The starting design is an 86-residue helical minibinder, and the prediction finds no settled way for it to sit on its target, an anti-anti-sigma regulatory factor from Gammaproteobacteria. All structures and binding outcomes here are computed rather than measured.

Target sequence: MNPGKILVAQSQGIYIVKFLGDVRLNLCSTLDQYTDQMFADEFFKTVIIDLTETDCIDSTCLGQLAKISILYKEKYGQLPTIVSTRDDVNRILTSMGFDQVFYIVNELVSKVEYLEELPEQTVSEEQMKKQVLQAHKLLMDMNENNRDAFQDLVKSLEEN

Starting design: MRRLSPSLKRAVRRFAFRLARRLFRRVKDRVDDDEVIKEAIKEAREEAKEFAEEKSGEVSLSYIFLVVLTIFYDEIFDLRLFRRRR

Here is the predicted structure of the unmutated complex.
Amino acid sequence: MNPGKILVAQSQGIYIVKFLGDVRLNLCSTLDQYTDQMFADEFFKTVIIDLTETDCIDSTCLGQLAKISILYKEKYGQLPTIVSTRDDVNRILTSMGFDQVFYIVNELVSKVEYLEELPEQTVSEEQMKKQVLQAHKLLMDMNENNRDAFQDLVKSLEEN
Amino acid sequence: MRRLSPSLKRAVRRFAFRLARRLFRRVKDRVDDDEVIKEAIKEAREEAKEFAEEKSGEVSLSYIFLVVLTIFYDEIFDLRLFRRRR
Repeated sequence: MNPGKILVAQSQGIYIVKFLGDVRLNLCSTLDQYTDQMFADEFFKTVIIDLTETDCIDSTCLGQLAKISILYKEKYGQLPTIVSTRDDVNRILTSMGFDQVFYIVNELVSKVEYLEELPEQTVSEEQMKKQVLQAHKLLMDMNENNRDAFQDLVKSLEEN
Repeated sequence: MRRLSPSLKRAVRRFAFRLARRLFRRVKDRVDDDEVIKEAIKEAREEAKEFAEEKSGEVSLSYIFLVVLTIFYDEIFDLRLFRRRR
């Protein structure tokens, strides 16, 4: 599996966040910091999450995407967009209920030519644990199936 | 607060992936049995402890355990989804 990368572009308040390869919890802090920067931009209009070259995405990173949806809905009363063309990724998204918190489309983003890689953030082990816990609590709040799926994980991590 | 080298991060991920998949294969036919899952988690913690000791404390048990459990529960979630589609 290729290590995951996050590529970004923005123009006139339109943000593209593209995930490459095997996207796992080590990228969660990088994504979270960019999320904060994006929503702090006074010209922010929308965000498009591009998963078309994602090989695998874990529940921690999906929880961070749920945070983006929550923030966008709080600000604009609307759902942000995911572009996803792979059946295996689409199955994961649907299974966790992401079709109810994002507009999921299957078109390639043909307008974006210049993406820059976000450098990976280094965080403490304690901060990483807090981010993993937050991500899964957000997934649990989305629906009862997710709550059943992740409550034991959260309990195990909080006890240790 | 410690920062982990890229090579150590990769070593932890490799170890955690192998362990989580091994534990998942053992429990996959009994994932609704709380005692089977508890036993798997106990083994995950013990194996993570041994790995941490082999790395001379350069990575904590808590971090390794975190990585193992997130992979393990993602596998269980995918299995439960597969069964519901049937």

## Candidate 1

The starting design is the first template and takes three swaps: Ile41 to Phe in helix 2, and Leu69 to Ile and Arg80 to His in helix 3. None of the old residues has reliable contacts. The candidate is predicted to bind worse and is dropped. Its placement is also uncertain, so contacts cannot explain why.

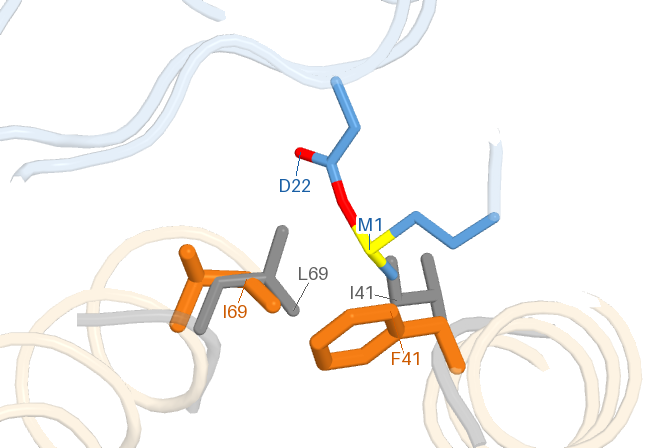
Binder swaps Leu69 to Ile and Ile41 to Phe, with old side chains in gray, new ones in orange, and target Met1 and Asp22 in blue. In every panel, a dashed line is a polar contact in that particular model; the text counts only contacts that most of the models share.

## Candidate 2

Phe77 to Lys replaces an aromatic ring in helix 3, with no known partners yet, by a positive charge. Predicted affinity decreases, and the template stands. There is still no dependable pose to interpret.

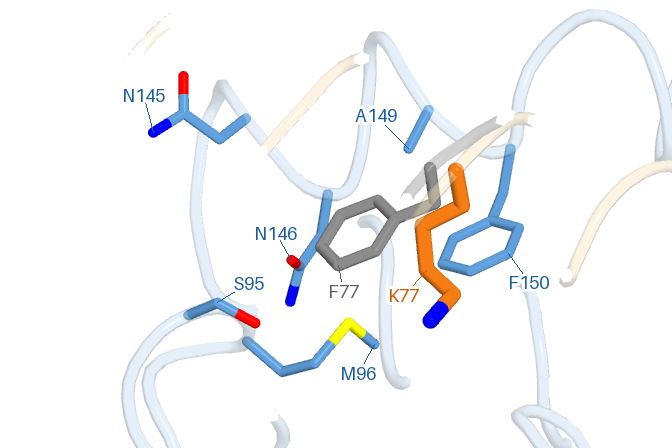
Binder Phe77 to Lys, with target Ser95, Met96, Ala149 and Phe150.

## Candidate 3

Two leucines without assignable contacts shrink: Leu4 to Val in the N-terminal loop and Leu69 to Ala in helix 3. The modelled interface improves, and this becomes the template.

The binder now has a defined pose, with Val4 grazing target Glu125 and Ala69 just reaching target Leu153 and Leu157. A small residue at 69 may let helix 3 approach more closely, but neither swap is tested alone.

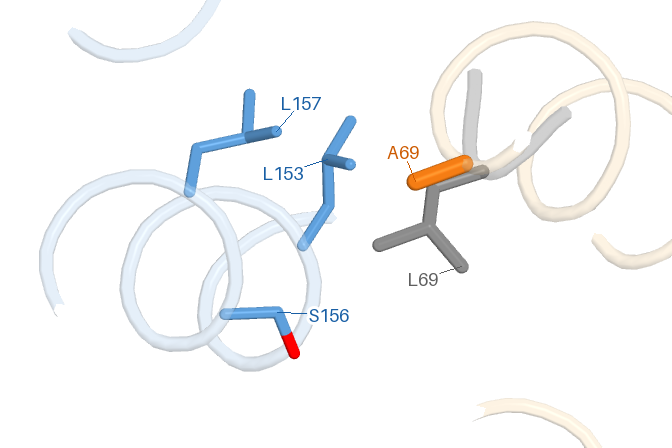
Binder Leu69 to Ala, with target Leu153, Ser156 and Leu157.

## Candidate 4

Arg45 to His changes a helix 2 residue that hydrogen-bonds to target Asn160. The candidate comes out far behind in the prediction, so arginine stays. The pose becomes unreliable, perhaps because histidine is too short to keep that bond.

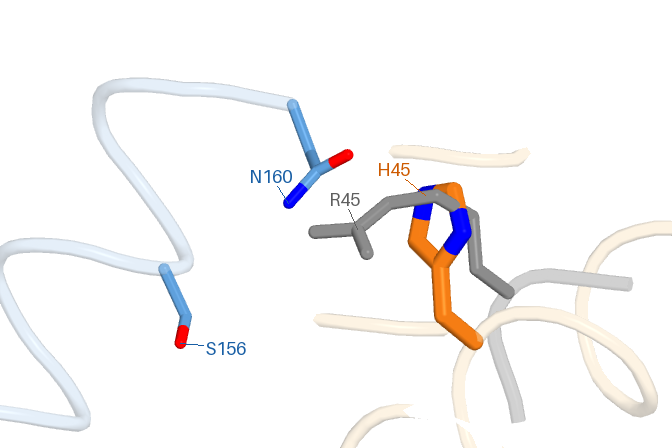
Binder Arg45 to His, with target Ser156 and Asn160.

## Candidate 5

The swap is Asp74 to His in helix 3. The aspartate hydrogen-bonds to the side chain and backbone of target Ser59, while lying near the like charge of target Asp58. The change is predicted to be very harmful and is discarded.

No trustworthy pose remains. A compact carboxylate accepts hydrogen bonds well, which probably outweighs the nearby repulsion.

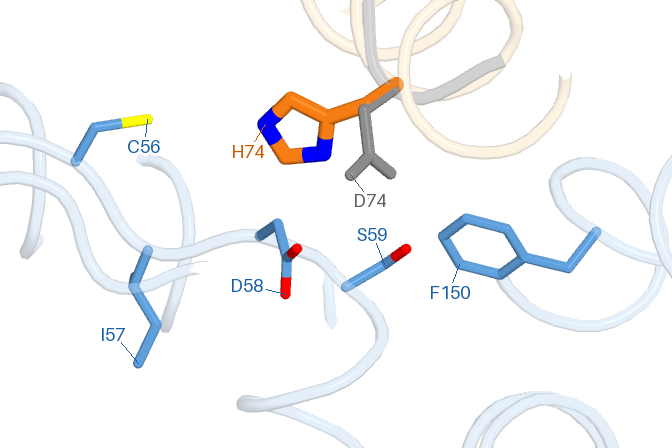
Binder Asp74 to His, with target Asp58, Ser59 and Phe150.

## Candidate 6

Arg45 to Ser comes with Tyr73 to Glu. The arginine bonds to target Asn160, and the tyrosine, in helix 3, rests against target Asp152 and Leu153. Predicted affinity decreases sharply, and neither swap is kept.

The binder can no longer be placed with confidence. Serine may lack the reach, and glutamate may lose the ring's packing while repelling Asp152; their effects cannot be separated.

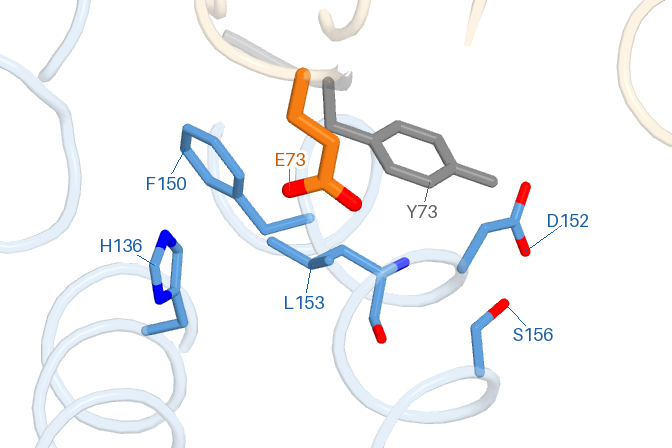
Binder Tyr73 to Glu, overlaid on the template's pose, with target His136, Asp152 and Leu153.

## Candidate 7

Arg2 to Tyr alters a loop residue lying against target Glu125. The swap is predicted to be harmless but brings no clear gain, so the template keeps arginine. Tyrosine only brushes target Thr122 and Ser124, suggesting that little depends on this side chain.

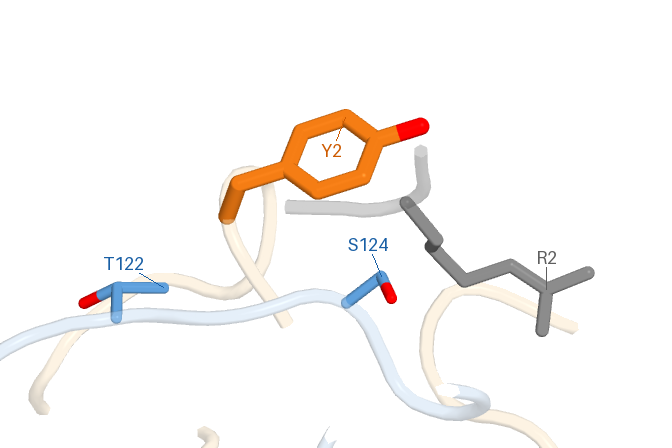
Binder Arg2 to Tyr, with the template overlaid on the new pose, beside target Thr122 and Ser124.

## Candidate 8

Helix 3 takes Leu66 to Phe and Asp74 to Arg. The leucine nestles among target Met128, Lys129, Val132 and Leu157, and the aspartate bonds to target Ser59. The modelled interface deteriorates severely, and the template is retained.

The new contacts are uncertain. The ring may crowd the leucine's site, and arginine cannot accept hydrogen bonds as aspartate does, so either could be responsible.

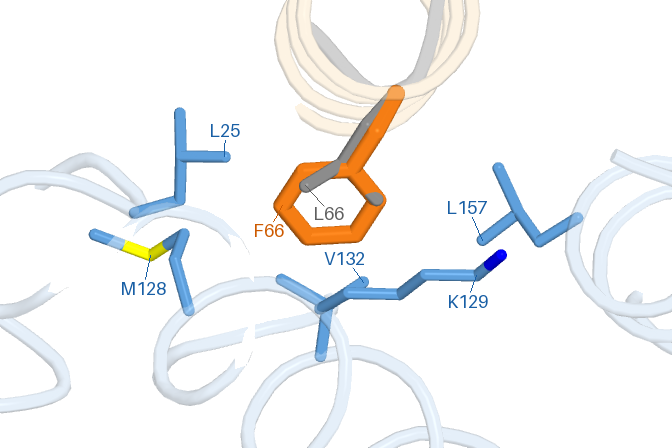
Binder Leu66 to Phe, overlaid on the template's pose, with target Met128, Lys129, Val132 and Leu157.

## Candidate 9

Leu66 to Ala, alone, trims the side chain in that same largely nonpolar patch. This candidate is predicted to bind worse, and leucine stays. The pose loses its definition, plausibly because a methyl group cannot span the space between target Val132 and Leu157.

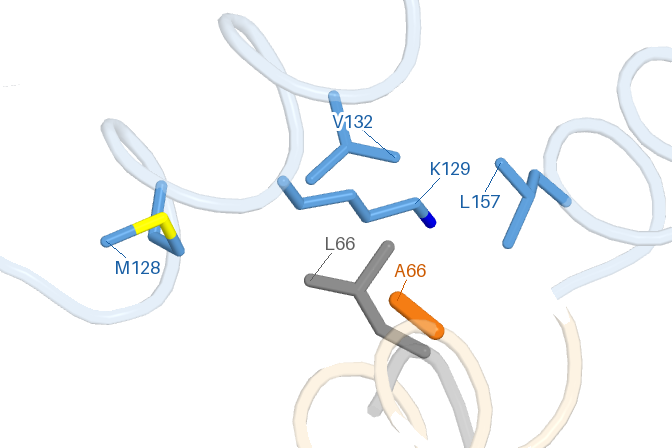
Binder Leu66 to Ala, with target Met128, Lys129, Val132 and Leu157.

## Candidate 10

Phe77 to Lys returns, now on a template where the ring lies against target Met96, Ala149 and Phe150. It comes out behind in the prediction and is dropped.

Lysine still reaches Met96 and Phe150 but misses Ala149. Among other shifts, binder Thr70 leaves target Leu153 and binder Arg2 leaves target Glu125. A thin, charged chain probably covers this hydrophobic surface less well than a ring.

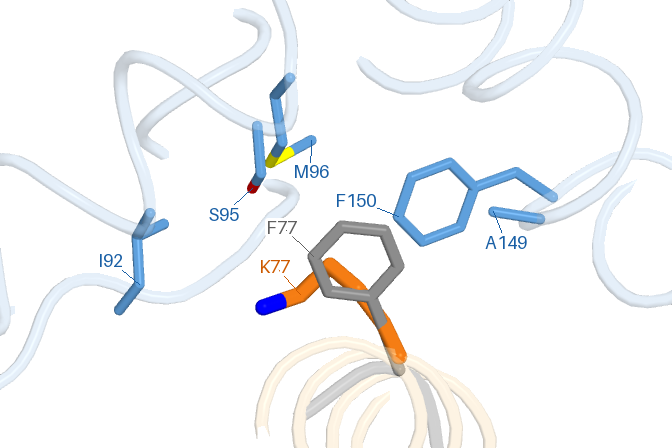
Binder Phe77 to Lys, with target Ile92, Met96, Ala149 and Phe150.

## Candidate 11

Leu81 to Glu puts an acid late in helix 3, where leucine touches target Ser95. Predicted affinity increases greatly, making this the template.

Glutamate keeps the Ser95 contact and adds a hydrogen bond to target Asn145, while binder Phe77 now also meets Ser95. This polar edge of the site seems to suit a side chain that can both pack and accept a hydrogen bond.

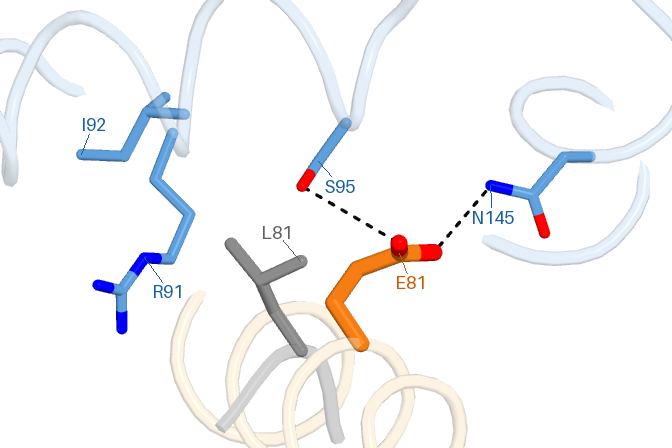
Binder Leu81 to Glu, with target Arg91, Ile92, Ser95 and Asn145.

## Candidate 12

Glu81 to Lys reverses the charge facing target Ser95 and Asn145. The candidate is predicted to bind much worse, so glutamate remains.

Lysine touches Ser95 but loses the Asn145 bond, and a new contact between binder Phe82 and target Arg91 does not compensate. Neither leucine nor lysine has a side-chain acceptor, which likely explains the preference for glutamate.

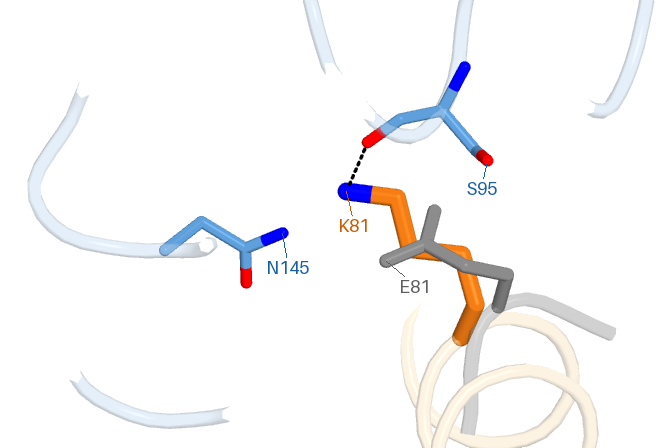
Binder Glu81 to Lys, with target Ser95 and Asn145.

## Candidate 13

Leu66 to Tyr is paired with Phe77 to Leu. Leu66 contacts target Met128, Lys129, Val132 and Leu157, while Phe77 covers target Ser95, Met96, Ala149 and Phe150. Together the swaps are predicted to be very harmful, and both are discarded.

No clear pose survives. Tyrosine may be too bulky at 66 or leucine too small at 77, but the pair does not show which.

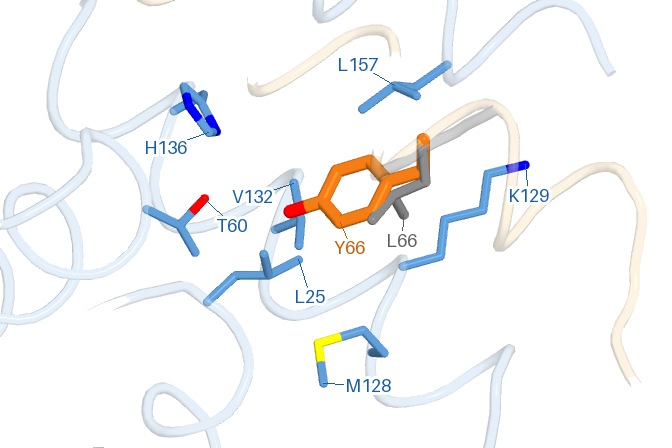
Binder Leu66 to Tyr, overlaid on the template's pose, with target Met128, Val132, His136 and Leu157.

## Candidate 14

Arg13 to Gln changes a helix 1 residue touching target Asn26, and Tyr63 to Leu changes a helix 3 residue against target Glu125 and Met128. The candidate comes out ahead in the prediction and becomes the template.

Gln13 meets target Arg24, and Leu63 keeps the tyrosine's partners. Binder Val4 gains a backbone-to-backbone hydrogen bond with target Val123 and packing against Met128. Binder Pro6 reaches target Glu120, while binder Thr70 loses target Leu153. Closer seating of the binder's N-terminus may explain the gain, though neither swap can be credited alone.

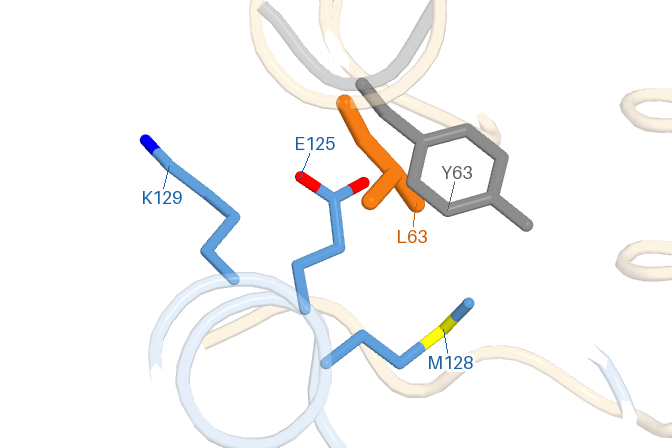
Binder Tyr63 to Leu, with target Glu125, Met128 and Lys129.

## Candidate 15

Arg3 to Gln and Ser5 to Thr alter the N-terminal loop, and Arg84 to Lys alters helix 3. Arg3 lies along target Thr122 and Val123 and bonds to the Thr122 backbone, Ser5 skims Thr122, and Arg84 bonds to target Asn145. The combination is predicted to be helpful and is kept.

Gln3 rests on target Ser124, while Thr5 and Lys84 preserve their predecessors' contacts. Binder Ser62 loses a hydrogen bond to target Lys129. These contacts do not readily explain the improvement.

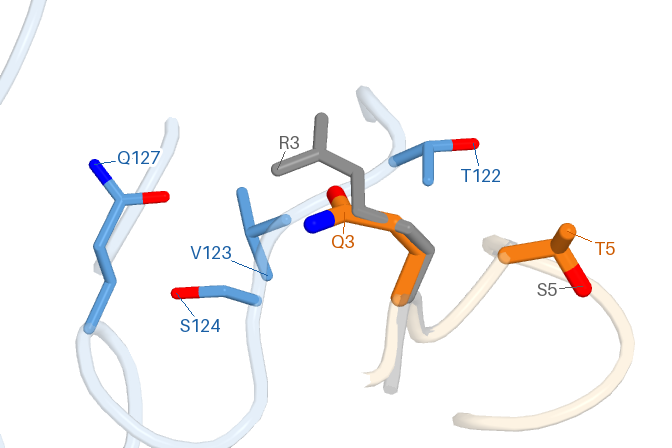
Binder Arg3 to Gln and Ser5 to Thr, with target Thr122, Val123, Ser124 and Gln127.

## The resulting design

Candidate 15 is the best overall and is predicted to bind far better than the start, with a confidently modelled interface. It carries Arg3 to Gln, Leu4 to Val, Ser5 to Thr, Arg13 to Gln, Tyr63 to Leu, Leu69 to Ala, Leu81 to Glu and Arg84 to Lys.

Final design: MRQVTPSLKRAVQRFAFRLARRLFRRVKDRVDDDEVIKEAIKEAREEAKEFAEEKSGEVSLSLIFLVVATIFYDEIFDLREFRKRR

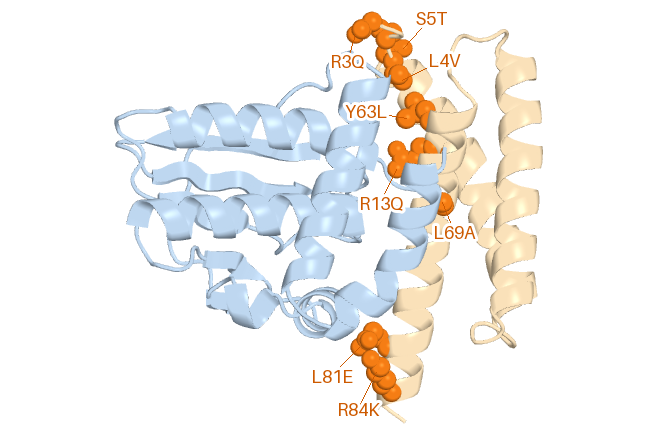
The whole final complex, with the target pale blue, the binder pale orange, and side chains that differ from the start as orange spheres.

## What this target wants

The predictions favor an interface carried by binder helix 3, with two hydrophobic anchors: a medium-sized aliphatic Leu66 against target Lys129, Val132 and Leu157, and an aromatic Phe77 over target Ile92, Met96, Ala149 and Phe150. Around them they favor hydrogen-bond acceptors, Asp74 for target Ser59 and Glu81 for target Asn145, and a long donor in helix 2, Arg45, for target Asn160.

The binder's N-terminal loop adds backbone hydrogen bonds to target Val123 and Glu125 and tolerates several side-chain changes. Smaller residues at binder positions 4, 13, 63 and 69 accompany predicted gains, though only in combinations.

The predictions argue against alanine at 66, lysine at 77 or 81, shortening Arg45, and replacing Asp74 merely because another acid is nearby. Aromatic rings at 66 and an acid at 73 also look unfavorable, on the weaker evidence of paired swaps.